# Designing a nanobody against a bacterial endonuclease

A lone tryptophan sits in a helix at this site on a gammaproteobacterial endonuclease, alongside a leucine-bearing strand and a charged C-terminal tail. Changes to a nanobody aimed at the site were tried in sequence, each on the best version so far, called the working design. All structures, and all verdicts on whether binding rose, fell or held, were computed rather than measured.

Target sequence: MKPVNKTSVELKKADVKSWFVYIILCTDGLLYTGITIDVNRRWQQHAGILKSGAKFFRARKPKTLLLVEIFNDRSSASKREYEIKKLSREKKLLLIESEINQIKQISDKTMTDKK

Starting nanobody, numbered sequentially rather than by an antibody scheme: QVQLQESGGGLVMTGGSLRLSCAVSGRTLEGTIMAWFRQAPGKEREFVSGMLWDFRLTYSADSVKDRFTISRDKTKNTVYLQMNSLKPEDTAVYYCAAEQDPIYPLYSNPESYDYWGQGTQVTVSS

This is the structural model for those sequences.
Amino acid sequence: MKPVNKTSVELKKADVKSWFVYIILCTDGLLYTGITIDVNRRWQQHAGILKSGAKFFRARKPKTLLLVEIFNDRSSASKREYEIKKLSREKKLLLIESEINQIKQISDKTMTDKK
Amino acid sequence: QVQLQESGGGLVMTGGSLRLSCAVSGRTLEGTIMAWFRQAPGKEREFVSGMLWDFRLTYSADSVKDRFTISRDKTKNTVYLQMNSLKPEDTAVYYCAAEQDPIYPLYSNPESYDYWGQGTQVTVSS
């Protein structure tokens, strides 16, 4: 009888990932809302550094990440994304400046070094 | 040419308050992160507080977040640091810095900043 593979149990726990809802300021001043498990990779896709950026970024580039909200699962993040997309621009700007915005938790040394 | 000019430093007693100013000339600050750093003798320069100019999106180091507040006045092209409940540990040269066109806001890494002021001394006496 082969021994139980401890790696398979640890991999199941490690597969649980946070989901992020984000708002990007674009070069033309528009705001883009999306979700992802990896903000840095998603940015590179939208910037054209990696494949598969959203069609929205064919006419403009991402300029600055303005908002992040963190969730345990995709369903919660998708629901929140929908709510944010319905907000007017003015309400999105208020949200960006509010205590609900969790960007401070990920914008320090956990983000890409710009050096 | 962009120039950052700090002012408002000086000597203050423990528990006192001080407001630093950083006037920026040579460009507008749209799309810019403005930040305060400090350096005590024999220590490396450390992040204090920063903000994205266009928004009231701010970040402060944990050691000061309940006592220091960053703000700006767009009509004067000026950033401020309000320092309350000052401690001897806050004694340092305070530098204003600017990062043009950041990808991620509120970076605490001094190497991300393109422009620096000359610094203003803050001394907190016991």

In the starting model, the binder's CDR3 loop placed I103 against that tryptophan, target W43, and formed backbone hydrogen bonds along the strand at target T64 and L65. From CDR2, binder F55 rested on target L66 and L93.

1. G31N+Y104R+S112T was predicted to impair binding. Binder Y104 in CDR3 had hydrogen-bonded to target N40 and lain against L65 and M111, while the other two positions only grazed the target. Losing the aromatic ring was a plausible cause, but no reliable complex emerged and the changes were not separated.

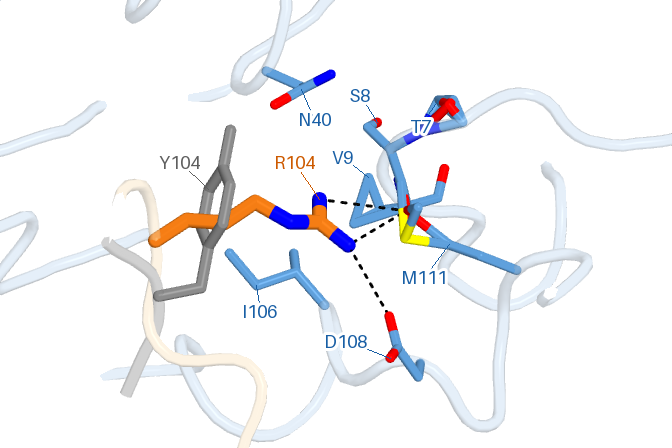
Y104R near target N40, I106, D108 and M111, with the old side chain gray, the new one orange and target residues blue. In every panel, a dashed line is a polar contact in that particular model; the text counts only contacts that most of the models share.

2. F55M+P102E+S108K was compared with the starting design, and its predicted binding was far weaker. Binder F55 had covered two target leucines, P102 had bonded through its backbone to target T64, and S108 had hydrogen-bonded to target D108. Lysine might seem a good partner for that aspartate, but this candidate could not be placed with confidence, so no single change could be assessed.

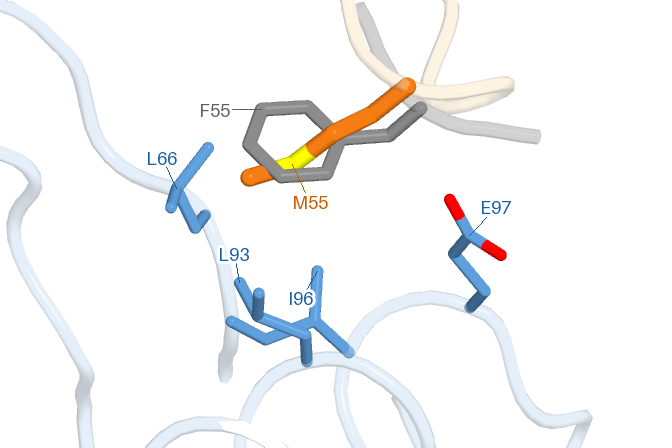
F55M beside target L66, L93, I96 and E97.

3. Modeling suggested that P102L alone loosened binding, and it gave no trustworthy pose. Proline restricts the backbone, so it may have held CDR3 in shape for the hydrogen bond to target T64 in a way leucine could not.

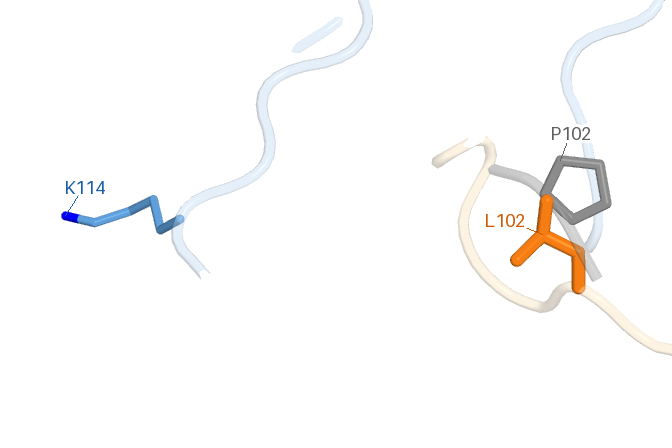
P102L with target K114.

4. For R56E+I103S+P105H, the predicted consequence was a large loss. Binder I103 had engaged target W43 and L65, P105 had sat against the target's L65 and I103, and R56 had brushed target E97. With no dependable pose, one could only infer that polar side chains suited the hydrophobic patch poorly, or that the new glutamate repelled target E97.

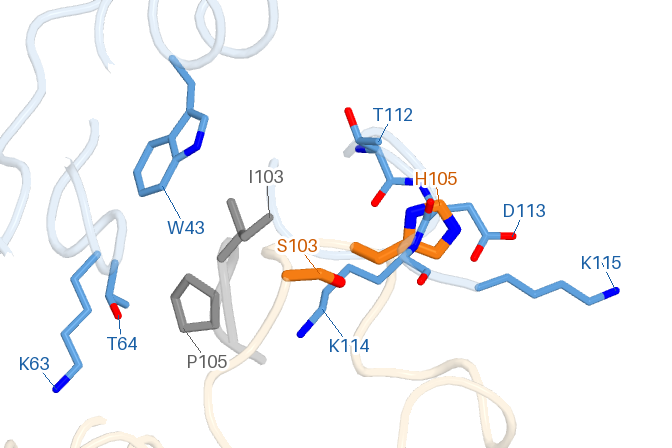
P105H and I103S laid onto the earlier pose, near target W43, K63, T64 and K114.

5. E99L was predicted to improve binding, and it was carried into the working design. The CDR3 glutamate had made no steady target contact, whereas leucine leaned on target K114. Lysine has a long hydrocarbon stem beneath its charge, which may explain why a nonpolar partner suited it.

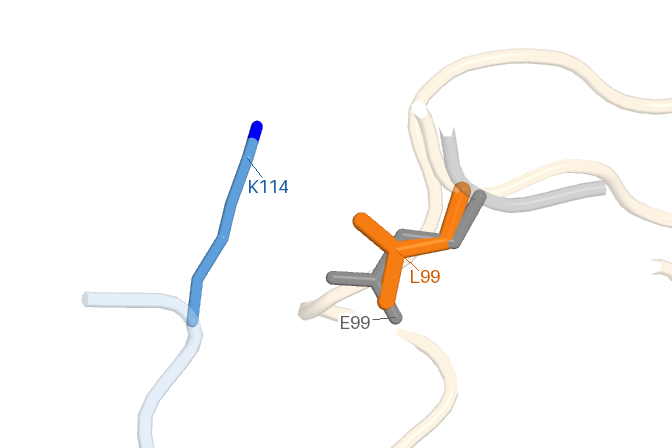
E99L beside target K114.

6. Set against this new working design, I103V showed far poorer predicted binding. Valine still touched target W43, but the backbone hydrogen bond with target L65 disappeared, and a new salt bridge from binder R56 to target E97 did not compensate. Isoleucine's extra carbon may have helped seat the loop against the strand.

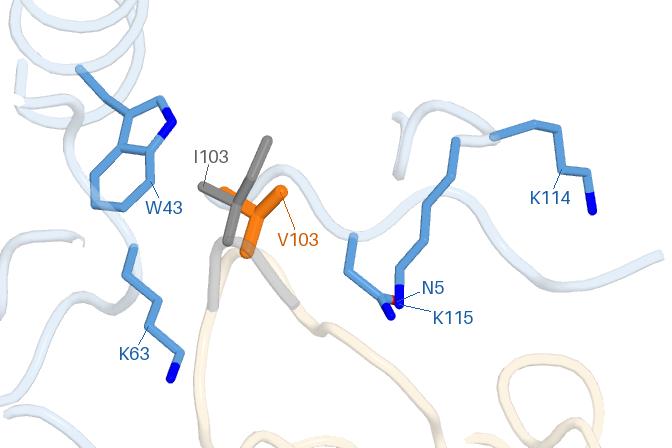
I103V near target W43, K63, K114 and K115.

7. The modeled complex suggested that G31Y left binding about the same. Where the CDR1 glycine had skimmed target K63, tyrosine lay against both L25 and K63. Binder D101 also gained a salt bridge to target K63, and binder Y59 met target I103. These extra contacts brought no clear benefit, for no evident reason, and the change was dropped.

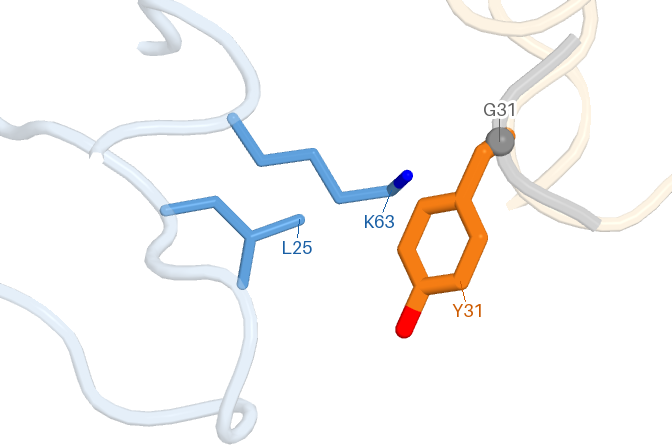
G31Y beside target L25 and K63.

8. The computed result of L57R+P105A was a heavy loss, with no reliable pose. Binder L57 had lightly touched target L66, I96 and N101, and binder P105 had rested on target I103. Either a charge beside that largely nonpolar surface or the removal of the proline ring could have been responsible.

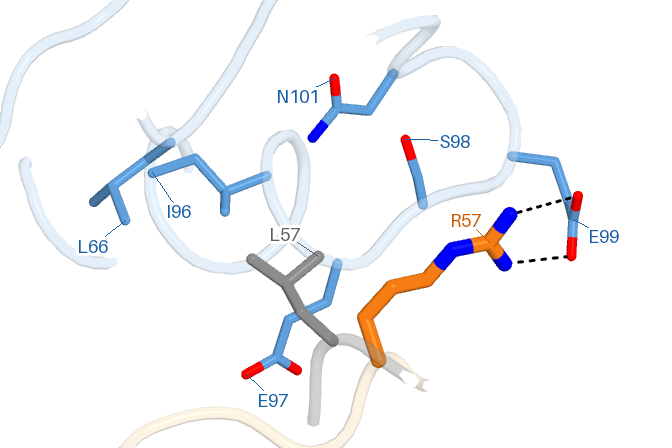
L57R near target L66, I96, E97 and N101.

9. S112D made no real difference to predicted binding and was not kept. Serine had sat at the fringe of target D113 and K114. Aspartate gained a backbone hydrogen bond to K114, and binder Y104 picked up target T110. With both an acid and a base nearby, attraction and repulsion may have offset each other.

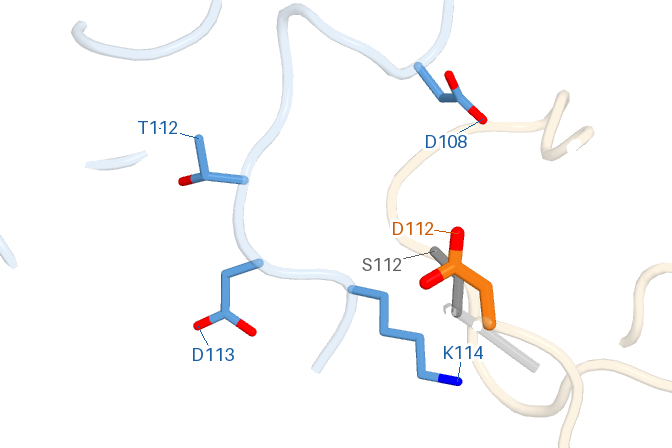
S112D with target D108, T112, D113 and K114.

10. L52N was weighed against the working design, and its predicted binding was much worse. Both side chains only grazed target T64 and L66, yet the binder shifted. Its I103 lost the backbone bond to target L65, and its P105 left target I103. This CDR2 leucine may have supported the binding loops while making little contact itself.

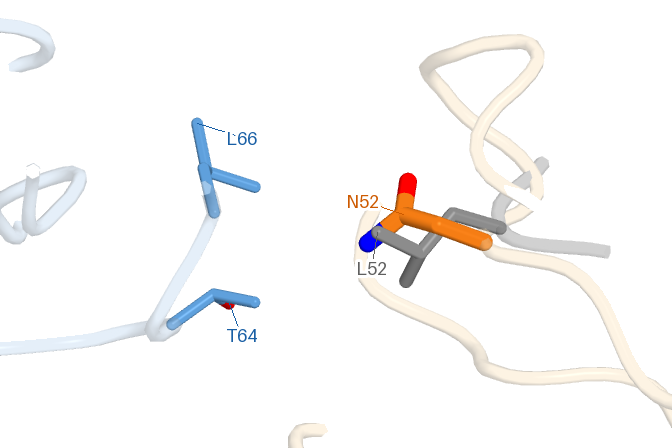
L52N beside target T64 and L66.

11. Modeling indicated that F55D+Y107R greatly loosened binding, leaving no credible pose. Binder F55 had nestled among target L25, L66 and L93, while Y107 had lain along target M111, D113 and K114. Burying an aspartate among leucines is usually costly, though this pair alone could not assign the blame.

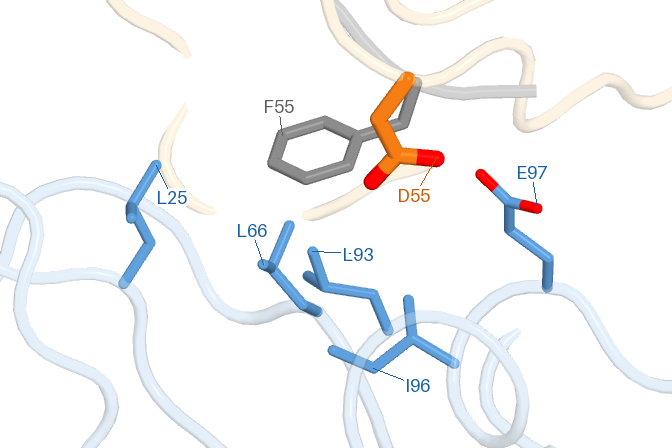
F55D laid onto the earlier pose, among target L25, L66, L93, I96 and E97.

12. Y107R+S112D brought a predicted gain, and both changes joined the working design. Arginine traded the tyrosine's packing for a salt bridge with target D113, while binder D112 only brushed target K114. Binder I103, P105 and L106 gained contacts with target D113, T64 and I103 respectively, and binder Y59 let go of target K104. Since S112D alone had been neutral, the arginine likely drove the gain, perhaps with the aspartate's help. That also made F55D the likelier culprit in the previous candidate.

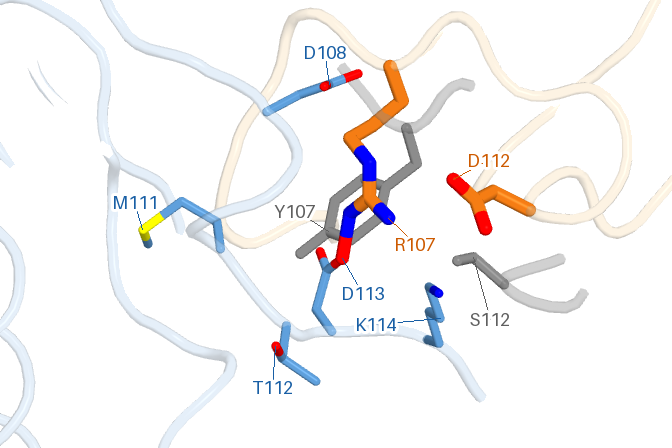
Y107R and S112D along target M111, T112, D113 and K114.

13. R56K+T58K+N109S was predicted to strengthen binding, and all three were retained. Binder K56 still lay against target E97 but lacked the arginine's salt bridge. Binder K58 made a backbone hydrogen bond to target K104, which threonine had scarcely reached in the previous working design, and position 109 made no steady contact either way. The contacts did not settle which change helped.

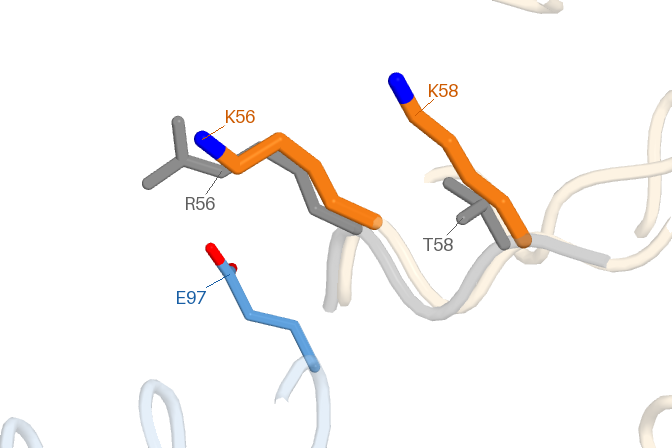
R56K and T58K with target E97.

14. Compared with that updated design, Q100E+P105F+R107N had far lower predicted affinity. Binder P105 had fitted against target T64, L65 and I103. Phenylalanine instead reached target L66 and I96 and bonded to the L65 backbone, while neither of the other new residues held a contact. The binder moved: its L57 gained hydrophobic contacts, but its F55, D101 and I103 lost target L66, K63 and D113 respectively. The bulky ring may have displaced F55, although its effect was not isolated.

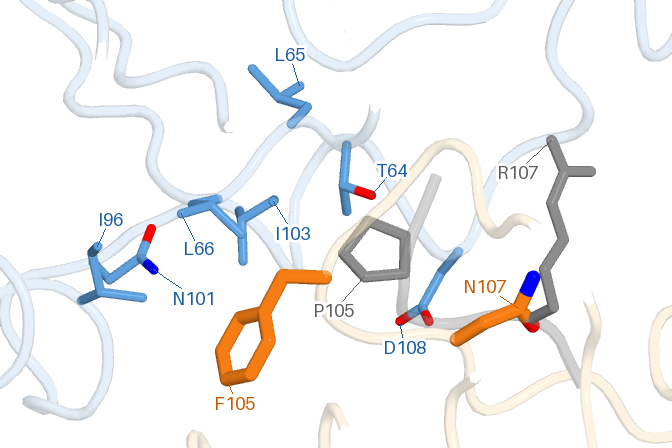
P105F and R107N near target T64, L65, L66, I96 and D108.

15. The modeled complex suggested that R107P sharply weakened binding. By now the arginine only skirted the target's tail, with no steady salt bridge. Proline lost even that contact, the pose shifted, and binder Y104 came away from target I106. Since tyrosine had also been workable here, proline's backbone constraint may have mattered beyond the lost charge.

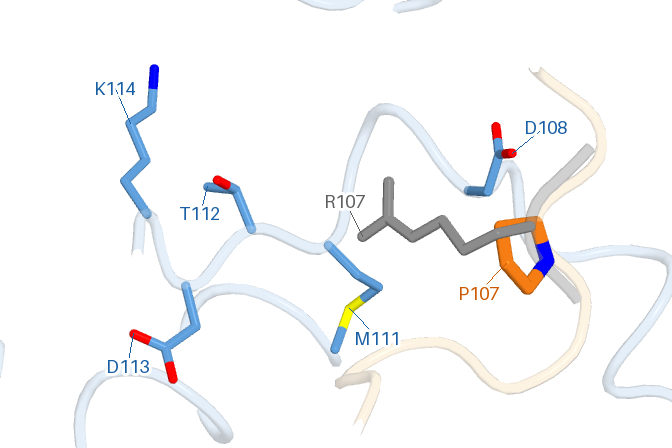
R107P near target D108, M111, D113 and K114.

16. For L57S+I103L, the computed effect was a steep loss, and no convincing complex formed. Binder L57 had pressed on target I103, while the binder's own I103 had contacted target W43, D113, K114 and K115 and bonded to the L65 backbone. Serine offers less nonpolar surface and leucine branches differently from isoleucine, so either could have spoiled the fit.

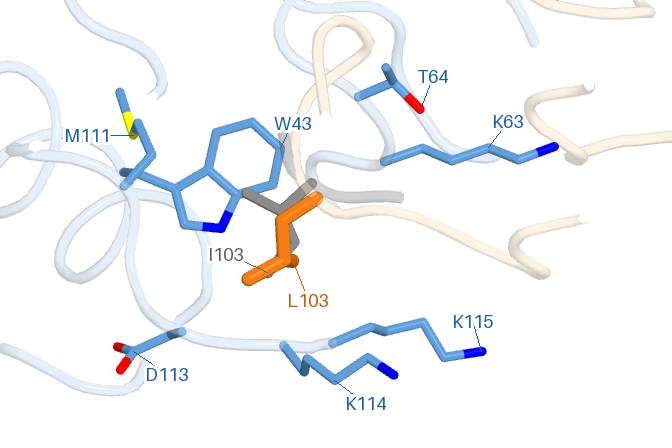
I103L among target W43, D113, K114 and K115.

17. L52R was predicted to impair binding severely. Arginine made fuller contact with target L66 than leucine had, and binder K56 gained a backbone hydrogen bond to target E97, so the contacts did not explain the loss. Together with L52N, it hinted that this position needed a nonpolar side chain.

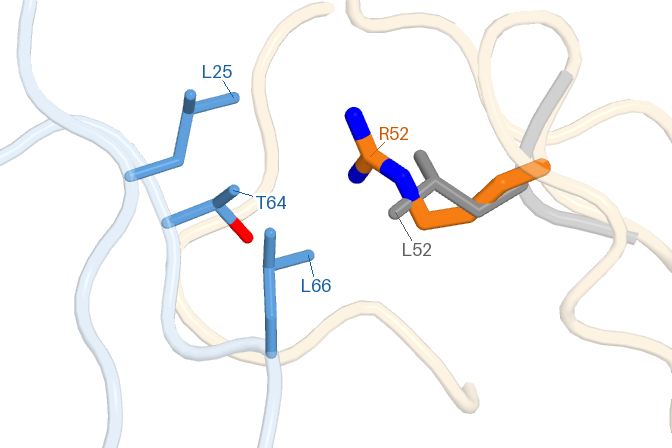
L52R beside target L25, T64 and L66.

The best design was candidate 13, which carried R56K+T58K+E99L+Y107R+N109S+S112D. Its predicted binding was far better than that of the starting nanobody, and its interface was modeled with confidence.

Final sequence: QVQLQESGGGLVMTGGSLRLSCAVSGRTLEGTIMAWFRQAPGKEREFVSGMLWDFKLKYSADSVKDRFTISRDKTKNTVYLQMNSLKPEDTAVYYCAALQDPIYPLRSSPEDYDYWGQGTQVTVSS

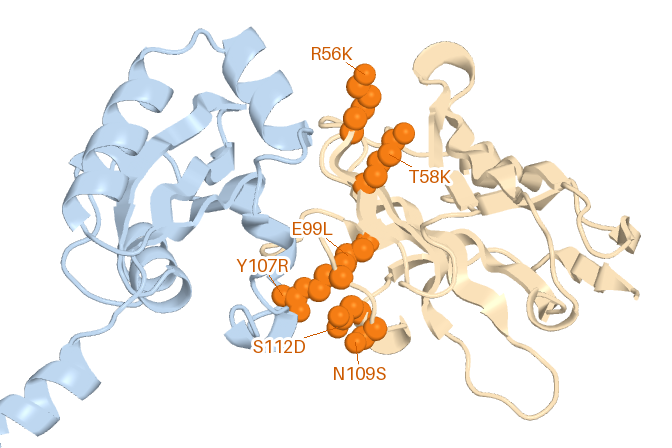
The final complex, with the target pale blue, the binder pale orange and side chains that differ from the start as orange spheres.

Against this target, the predictions favor a CDR3 held along the strand at target T64 and L65. That means proline at binder 102 and isoleucine at 103, against target W43, where even valine fell well short. Binder Y104 and P105 also appear worth keeping, though they were only changed in combinations. In CDR2, the models favor an aromatic F55 on the patch formed by target L25, L66, L93 and I96, with leucine at binder 52 and probably 57.

Near the target's charged tail, they favor leucine at binder 99 and arginine at 107, alongside aspartate at 112. Binder acids complete the modeled interface, with D101 meeting target K63 and D114 meeting target K114 and K115. The predictions argue against polar or charged replacements at the hydrophobic positions, proline at 107, and extra contacts bought at the cost of the binder's seat on the strand.